# Fitting an antibody to the surface of a lipocalin-like protein

The surface this antibody covered was a stretch of beta strands and their neighboring loops, with valines and a tyrosine on the strands, a glutamate beside them, and a pair of aspartates in one loop. It belonged to a lipocalin/cytosolic fatty-acid binding domain-containing protein from Neoheterodontei.

Target sequence: MKDLVGKWKLDWDRNDNFEEYLKAVGLNILFRKAGKAVVPTEVIEQVDDDTWSLYVTASVRHSHLKFRFGEEVHETTMDGRKCVSTFSVNDDGVLVQYQRSLNPSVPDTVITRKRSSSNLFIQEYEAVGTKVKSTRKFIRLES

The binder was an antibody Fv, made of the variable domains of a heavy chain (HC) and a light chain (LC).

Starting design: VH: QVQLQESGAELVRPGASVKLSCKASGYNPPVFAINWVKQRPGQGLEWIGNIQPILGRTNYNQKFKDKATLTVDKSSNTAYIQLSSPTSEDSAVYYCTRFTLYERYWGQGTTLTVSA VL: DIQLTQSPALMSASPGEKVTMTCSASSSVSRSYWYQQKPRSSPKPWIYLTSNLASGVPARFSGSGSGTSYSLTISSMEAEDAATYYCQQKKNSSLTFGGGTKLELK

Predicted structure:
Amino acid sequence: MKDLVGKWKLDWDRNDNFEEYLKAVGLNILFRKAGKAVVPTEVIEQVDDDTWSLYVTASVRHSHLKFRFGEEVHETTMDGRKCVSTFSVNDDGVLVQYQRSLNPSVPDTVITRKRSSSNLFIQEYEAVGTKVKSTRKFIRLES
Amino acid sequence: QVQLQESGAELVRPGASVKLSCKASGYNPPVFAINWVKQRPGQGLEWIGNIQPILGRTNYNQKFKDKATLTVDKSSNTAYIQLSSPTSEDSAVYYCTRFTLYERYWGQGTTLTVSA
Amino acid sequence: DIQLTQSPALMSASPGEKVTMTCSASSSVSRSYWYQQKPRSSPKPWIYLTSNLASGVPARFSGSGSGTSYSLTISSMEAEDAATYYCQQKKNSSLTFGGGTKLELK
Repeated sequence: MKDLVGKWKLDWDRNDNFEEYLKAVGLNILFRKAGKAVVPTEVIEQVDDDTWSLYVTASVRHSHLKFRFGEEVHETTMDGRKCVSTFSVNDDGVLVQYQRSLNPSVPDTVITRKRSSSNLFIQEYEAVGTKVKSTRKFIRLES
Repeated sequence: QVQLQESGAELVRPGASVKLSCKASGYNPPVFAINWVKQRPGQGLEWIGNIQPILGRTNYNQKFKDKATLTVDKSSNTAYIQLSSPTSEDSAVYYCTRFTLYERYWGQGTTLTVSA
Repeated sequence: DIQLTQSPALMSASPGEKVTMTCSASSSVSRSYWYQQKPRSSPKPWIYLTSNLASGVPARFSGSGSGTSYSLTISSMEAEDAATYYCQQKKNSSLTFGGGTKLELK
């Protein structure tokens, strides 16, 4: 888990199938094209012994979540969906975010974050019940 | 905080299909895989496989791929293992588990006896 | 797929003796877990993430190791420590348990 701490920028050349994911969660083509063009930065920090922070910035938009493992956190996603997320670390040491949509017609999402090497973390999105999956690769930025 | 309650002991004849259950109580998000572990009398522990409830994803030990079928009922937070064509070699205690990196929850075990 | 070999399979120790048992993997793994099991009971978490004691485990227990070799040590044997100990590791989405070390009170 501490191995995900740092500042990470999306490598858009290694951004697989994200537009199809956005379609699966209900974004129209205009917002999907806008989302495809965005190169976000994610900052993961440990705030205290029990509390973690996920800060996502992309151009003029940002999102900041503080979370404890196993506790629900209300959020509005960068693409505007209202969700309740729970964060946990699975048996493989992967950070798992279960993002439950408050709109029942929109699928829930499972998001995993795993460091692949010292400078690379892999983020996977899967829209529940659709089998639509996106893999996004982030490169560590020097702090 | 998570408790895994397994179904009661079973006595079956060879060939009779059997399905064992594991109900999670407490906070158990459906993203966590439920594992099944076999232990024959006087023997060690063998991992059978697991199922991740929300996505339906399964992983099987190749040894058990044709013996065990893992399913889940998400609405009742209950995992199941079905054993095909039981023989005396399937007589064992069956545990369900829920593991995270830090947590190792075990059910109490279900004893299955396959009598001749 | 990894194979785990626990050594020894059976050992005895008198009260106060130091006990060490090992778990060897066929290929390198990142961490090890240990369980204590007594007759007619489910396995109990004992050591997690190689070296951390589970809740309620006496301080005389310790775990160590890396790569392919991991160990559980009891600094001073107590009668209640007589049990079977299993190591467990995970690689490539598969879990593997060692064959167990049965520790008896001498």

Residues are numbered sequentially along each chain, not by an antibody scheme. Each trial made one or more swaps in the parent sequence, the best design up to that point. All structures and binding effects are model predictions, and experiments might show otherwise.

## The strands and the charged contacts

The first trial was HC Val31Ile, at a valine that rested against target Val96 and Tyr98. Its predicted effect on binding was neutral, so the valine stayed. Isoleucine met the same partners, and HC Pro29 gained contact with target Thr86. The extra carbon seemed to fit without adding much.

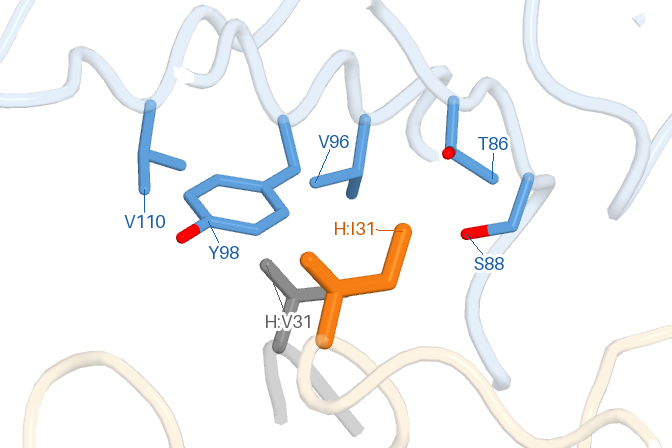
HC Val31Ile near target Val96 and Tyr98, with the old side chain in gray, the new one in orange and target residues in blue. These views use one predicted model apiece and draw its polar contacts as dashes; a bond that most other predictions lack is treated as absent in the text.

Next came HC Arg57Gln + Thr100Arg + Tyr102Trp. HC Arg57 formed a salt bridge with target Glu126, close to the like charge of target Lys133. HC Thr100 grazed target Val89, Asn90 and Asp91, and HC Tyr102 leaned on that same valine. These swaps yielded a far looser predicted binder, which could not be placed reliably on the target. Losing the salt bridge or crowding the interface might explain it, but no swap was isolated.

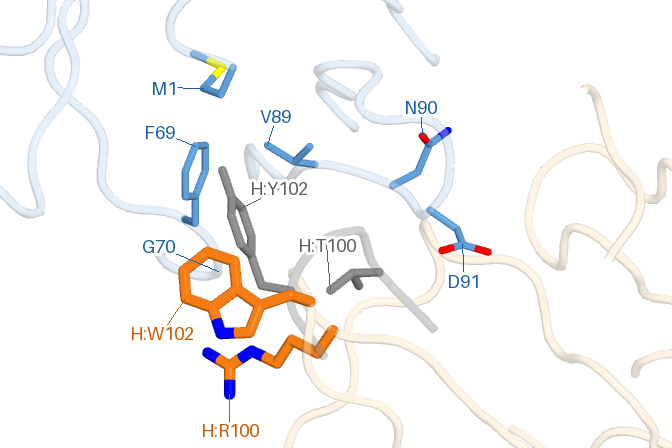
HC Tyr102Trp + Thr100Arg, overlaid on the parent's pose near target Val89, Asn90 and Asp91.

HC Phe99Ala + Leu101Ile + Arg104Tyr changed CDR-H3, the third HC binding loop. HC Phe99 lay against target Asp91, with which HC Arg104 formed a salt bridge. HC Leu101 touched target Val89 and Gly93 and shared a backbone hydrogen bond with target Asn90. With these swaps in place, the parent sequence was predicted to be much the better binder. The variant's position was uncertain. Replacing two partners of target Asp91 was a plausible cause, though the isoleucine could also have contributed.

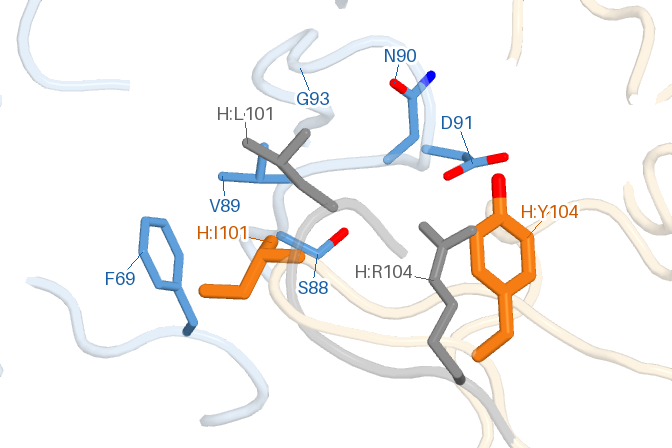
HC Leu101Ile + Arg104Tyr, overlaid on the parent's pose near target Val89, Asp91 and Gly93.

## CDR-H1 beside target Gly70

HC Tyr27His replaced a ring that touched target Gly70 and Thr86 and hydrogen-bonded to the latter. The variant's modelled binding paralleled the parent's. Histidine gave up the threonine but stayed against target Gly70 and hydrogen-bonded to its backbone.

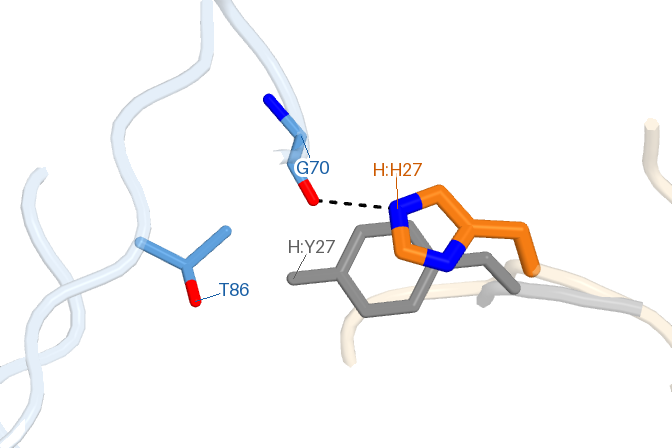
HC Tyr27His beside target Gly70 and Thr86.

HC Tyr27Ala removed that same ring altogether. The computed effect on binding was again neutral, and tyrosine remained in the parent sequence. Alanine only brushed target Gly70, while HC Phe32 gained contact with target Val89. Together, the two trials suggested that this tyrosine contributed little, despite its hydrogen bond.

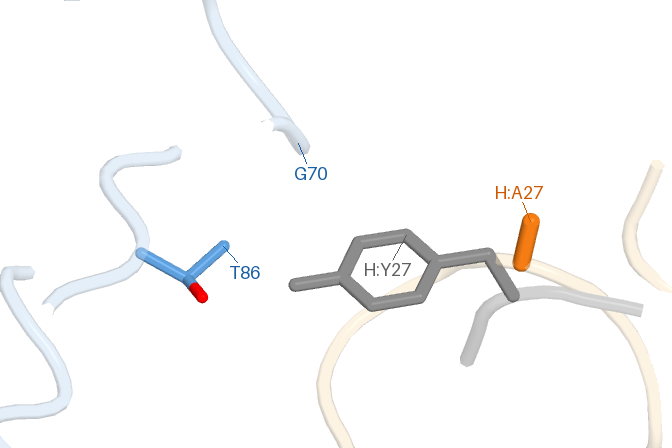
HC Tyr27Ala beside target Gly70 and Thr86.

## The light chain and the acidic loop

LC Ser94Pro altered a CDR-L3 residue with no lasting target contact. It yielded a far looser predicted binder, with no dependable placement. Direct contacts did not explain this. Proline restricts the backbone, so it may have distorted the loop carrying LC Lys90, which formed salt bridges with target Asp91 and Asp92.

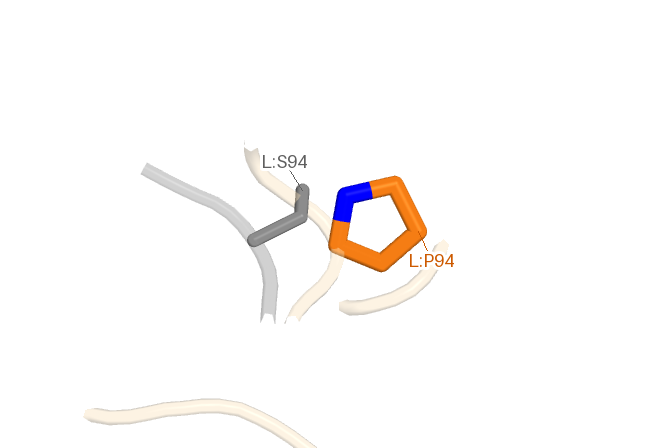
LC Ser94Pro, overlaid on the parent's pose, with no target residue close enough to draw.

Next door, LC Leu95Phe enlarged a side chain that just reached target Asp91. Once it was made, the parent sequence remained the better predicted binder. The new ring settled against that aspartate, but HC Phe99 lost its own contact there, suggesting that one ring had displaced the other.

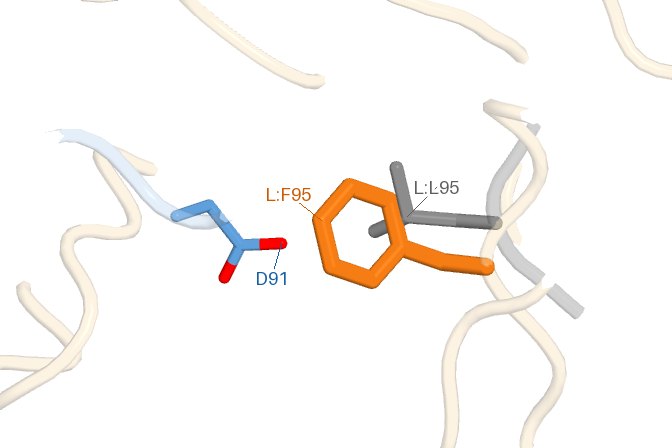
LC Leu95Phe beside target Asp91.

## Hydrophobic contacts along the strands

HC Ile54Leu reshaped a CDR-H2 side chain lying against target Tyr98 and Val128. Predicted binding matched the parent's, and the swap was not kept. Leucine held both contacts and also reached target Val110, apparently for no net gain.

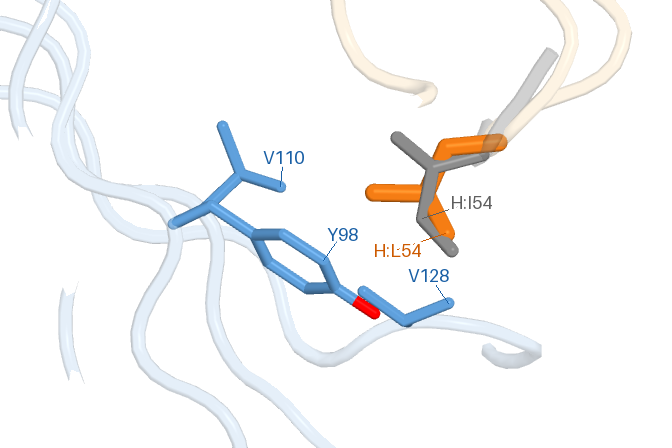
HC Ile54Leu among target Tyr98, Val110 and Val128.

HC Ile54Met put a longer, unbranched side chain in the same spot. Its predicted effect on binding was detrimental. Methionine reached the same residues as leucine, but HC Pro30 and Val31 lost contact with target Tyr98, and LC Lys90 no longer nestled against target Asp92. Accommodating the longer chain may have shifted the rest of the interface.

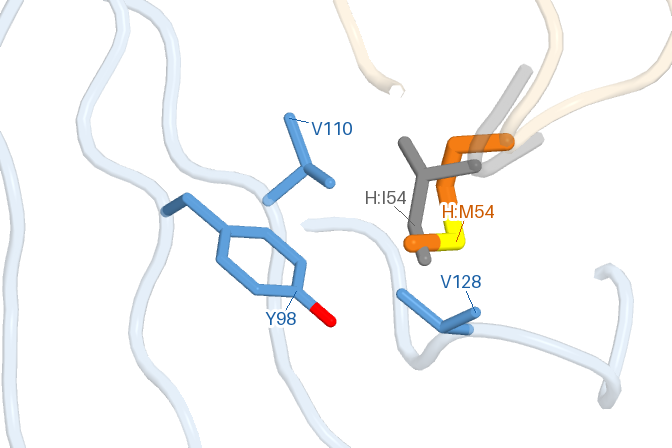
HC Ile54Met among target Tyr98, Val110 and Val128.

HC Leu101Phe replaced the leucine that touched target Val89 and Gly93 and bonded to the backbone of Asn90. It yielded a binder predicted to be equivalent, so leucine stayed. Phenylalanine kept those interactions, touched target Asp92 and added a backbone hydrogen bond with target Val89. Backbone pairing may have mattered more here than side-chain size.

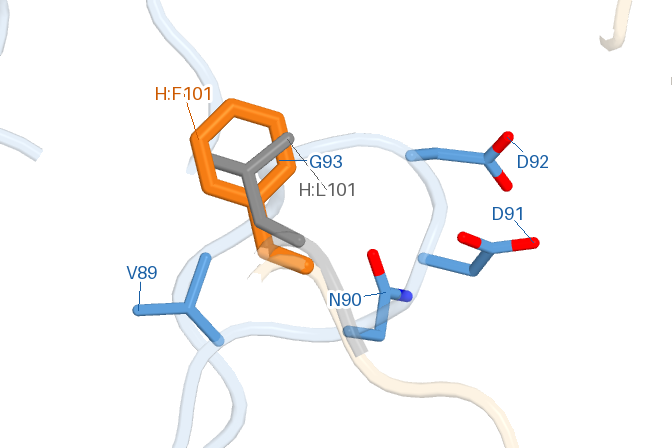
HC Leu101Phe along target Val89, Asn90, Asp92 and Gly93.

HC Leu55Phe changed a leucine resting on target Val110 and Glu126. With this swap, the parent sequence was outperformed in predicted binding, and the variant took its place. The ring kept both partners and reached target Val128, while HC Ile54 gained target Val110. A broad, flat side chain probably covered these valines more completely.

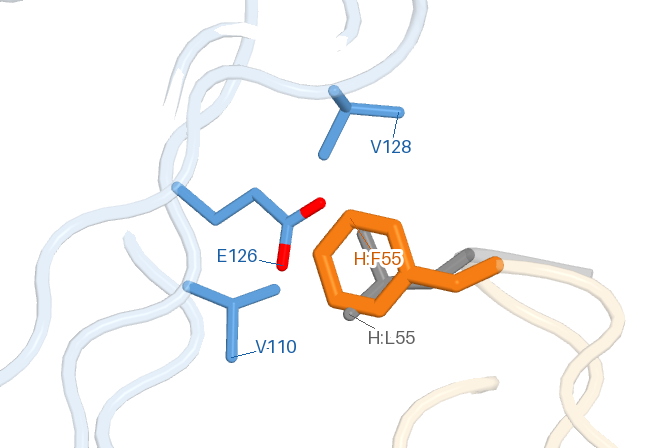
HC Leu55Phe against target Val110, Glu126 and Val128.

On that new parent, HC Pro29Ser replaced a CDR-H1 proline with no consistent target contact. The variant's computed binding surpassed the parent's, and the swap was carried forward. Serine only skimmed target Tyr98, too little to explain the gain. Removing the proline may have let the loop settle more comfortably.

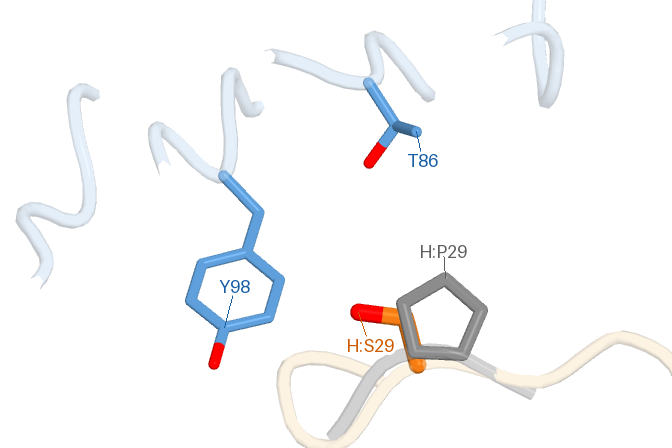
HC Pro29Ser near target Thr86 and Tyr98.

HC Phe32Tyr + Gln52Leu + Ile54Val followed. HC Phe32 sat on target Ser88, HC Gln52 had no regular target partner, and HC Ile54 now touched target Tyr98, Val110 and Val128. The predicted effect on binding was favorable, and all three entered the parent sequence. Tyrosine stayed on the serine, leucine made no lasting contact, and the smaller valine let go of target Tyr98. These contacts did not account for the improvement, and no single swap could be credited.

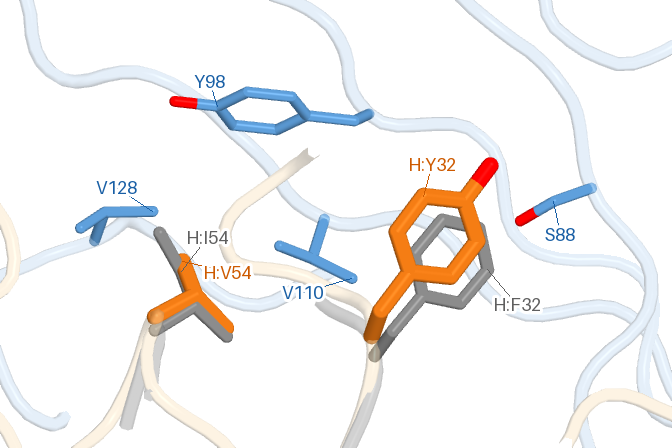
HC Ile54Val + Phe32Tyr near target Ser88, Tyr98, Val110 and Val128.

## Around target Asp91

HC Phe99Glu + Thr100Trp + Arg104Asn replaced the ring against target Asp91, the threonine grazing it and the arginine paired with its charge. The combination yielded a far looser predicted binder with no trustworthy placement. Adding a negative charge and removing a positive one beside an acidic loop was a likely cause, although the bulky tryptophan could also have interfered.

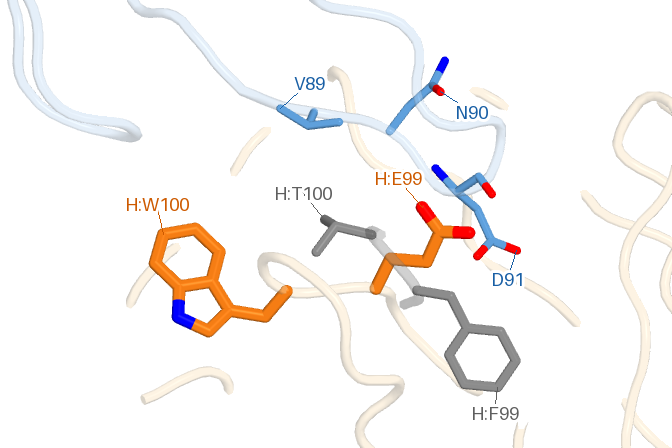
HC Phe99Glu + Thr100Trp, overlaid on the parent's pose near target Val89, Asn90 and Asp91.

LC Leu95His revisited the leucine at the fringe of target Asp91. With histidine there, the parent sequence was still expected to bind better. The new side chain hydrogen-bonded to the aspartate, but HC Leu101 lost a backbone hydrogen bond to target Val89 that the parent had by then acquired. As with phenylalanine, a ring here seemed to disturb CDR-H3.

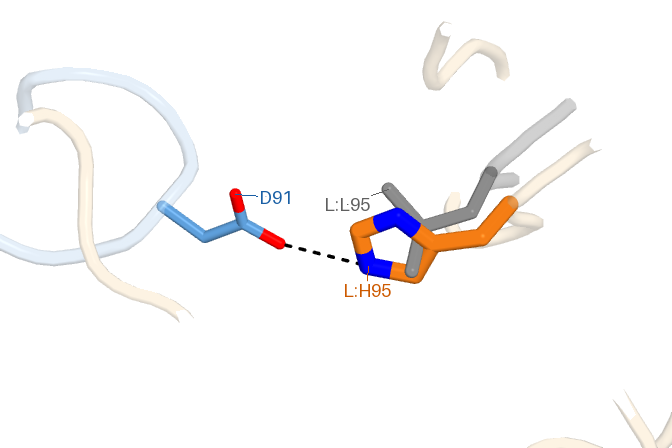
LC Leu95His beside target Asp91.

## The whole interface

The best design carried HC Pro29Ser + Phe32Tyr + Gln52Leu + Ile54Val + Leu55Phe, with the LC unchanged. It was predicted to bind far better than the starting design, and its interface was modelled with confidence.

Final design: VH: QVQLQESGAELVRPGASVKLSCKASGYNSPVYAINWVKQRPGQGLEWIGNILPVFGRTNYNQKFKDKATLTVDKSSNTAYIQLSSPTSEDSAVYYCTRFTLYERYWGQGTTLTVSA VL: DIQLTQSPALMSASPGEKVTMTCSASSSVSRSYWYQQKPRSSPKPWIYLTSNLASGVPARFSGSGSGTSYSLTISSMEAEDAATYYCQQKKNSSLTFGGGTKLELK

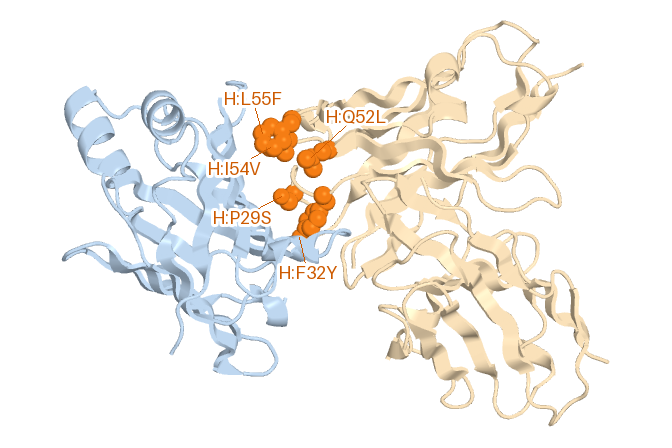
The whole final complex, with the target in pale blue, the binder in pale orange and side chains that differ from the start as orange spheres.

On the strands, the predictions favored hydrophobic cover: HC Pro30 and Val31 around target Tyr98, and an aromatic HC Phe55 over target Val110 and nearby Val128. HC position 54 suited a branched aliphatic residue better than methionine, and HC position 29 suited serine better than proline. HC Tyr32 and Leu52 were supported only together with HC Val54, while HC position 27 tolerated even alanine.

At the acidic sites, the favored designs kept positive partners: HC Arg104 and LC Lys90 at the aspartate loop, and HC Arg57 at target Glu126. They also kept HC Phe99 against target Asp91, HC Tyr102 on target Val89, and a hydrophobic HC residue 101 paired with the target backbone, although the arginines and those two rings were changed only in combinations. The predictions argued against proline at LC position 94, rings at LC position 95, and multiple swaps that reworked CDR-H3 while removing a salt bridge.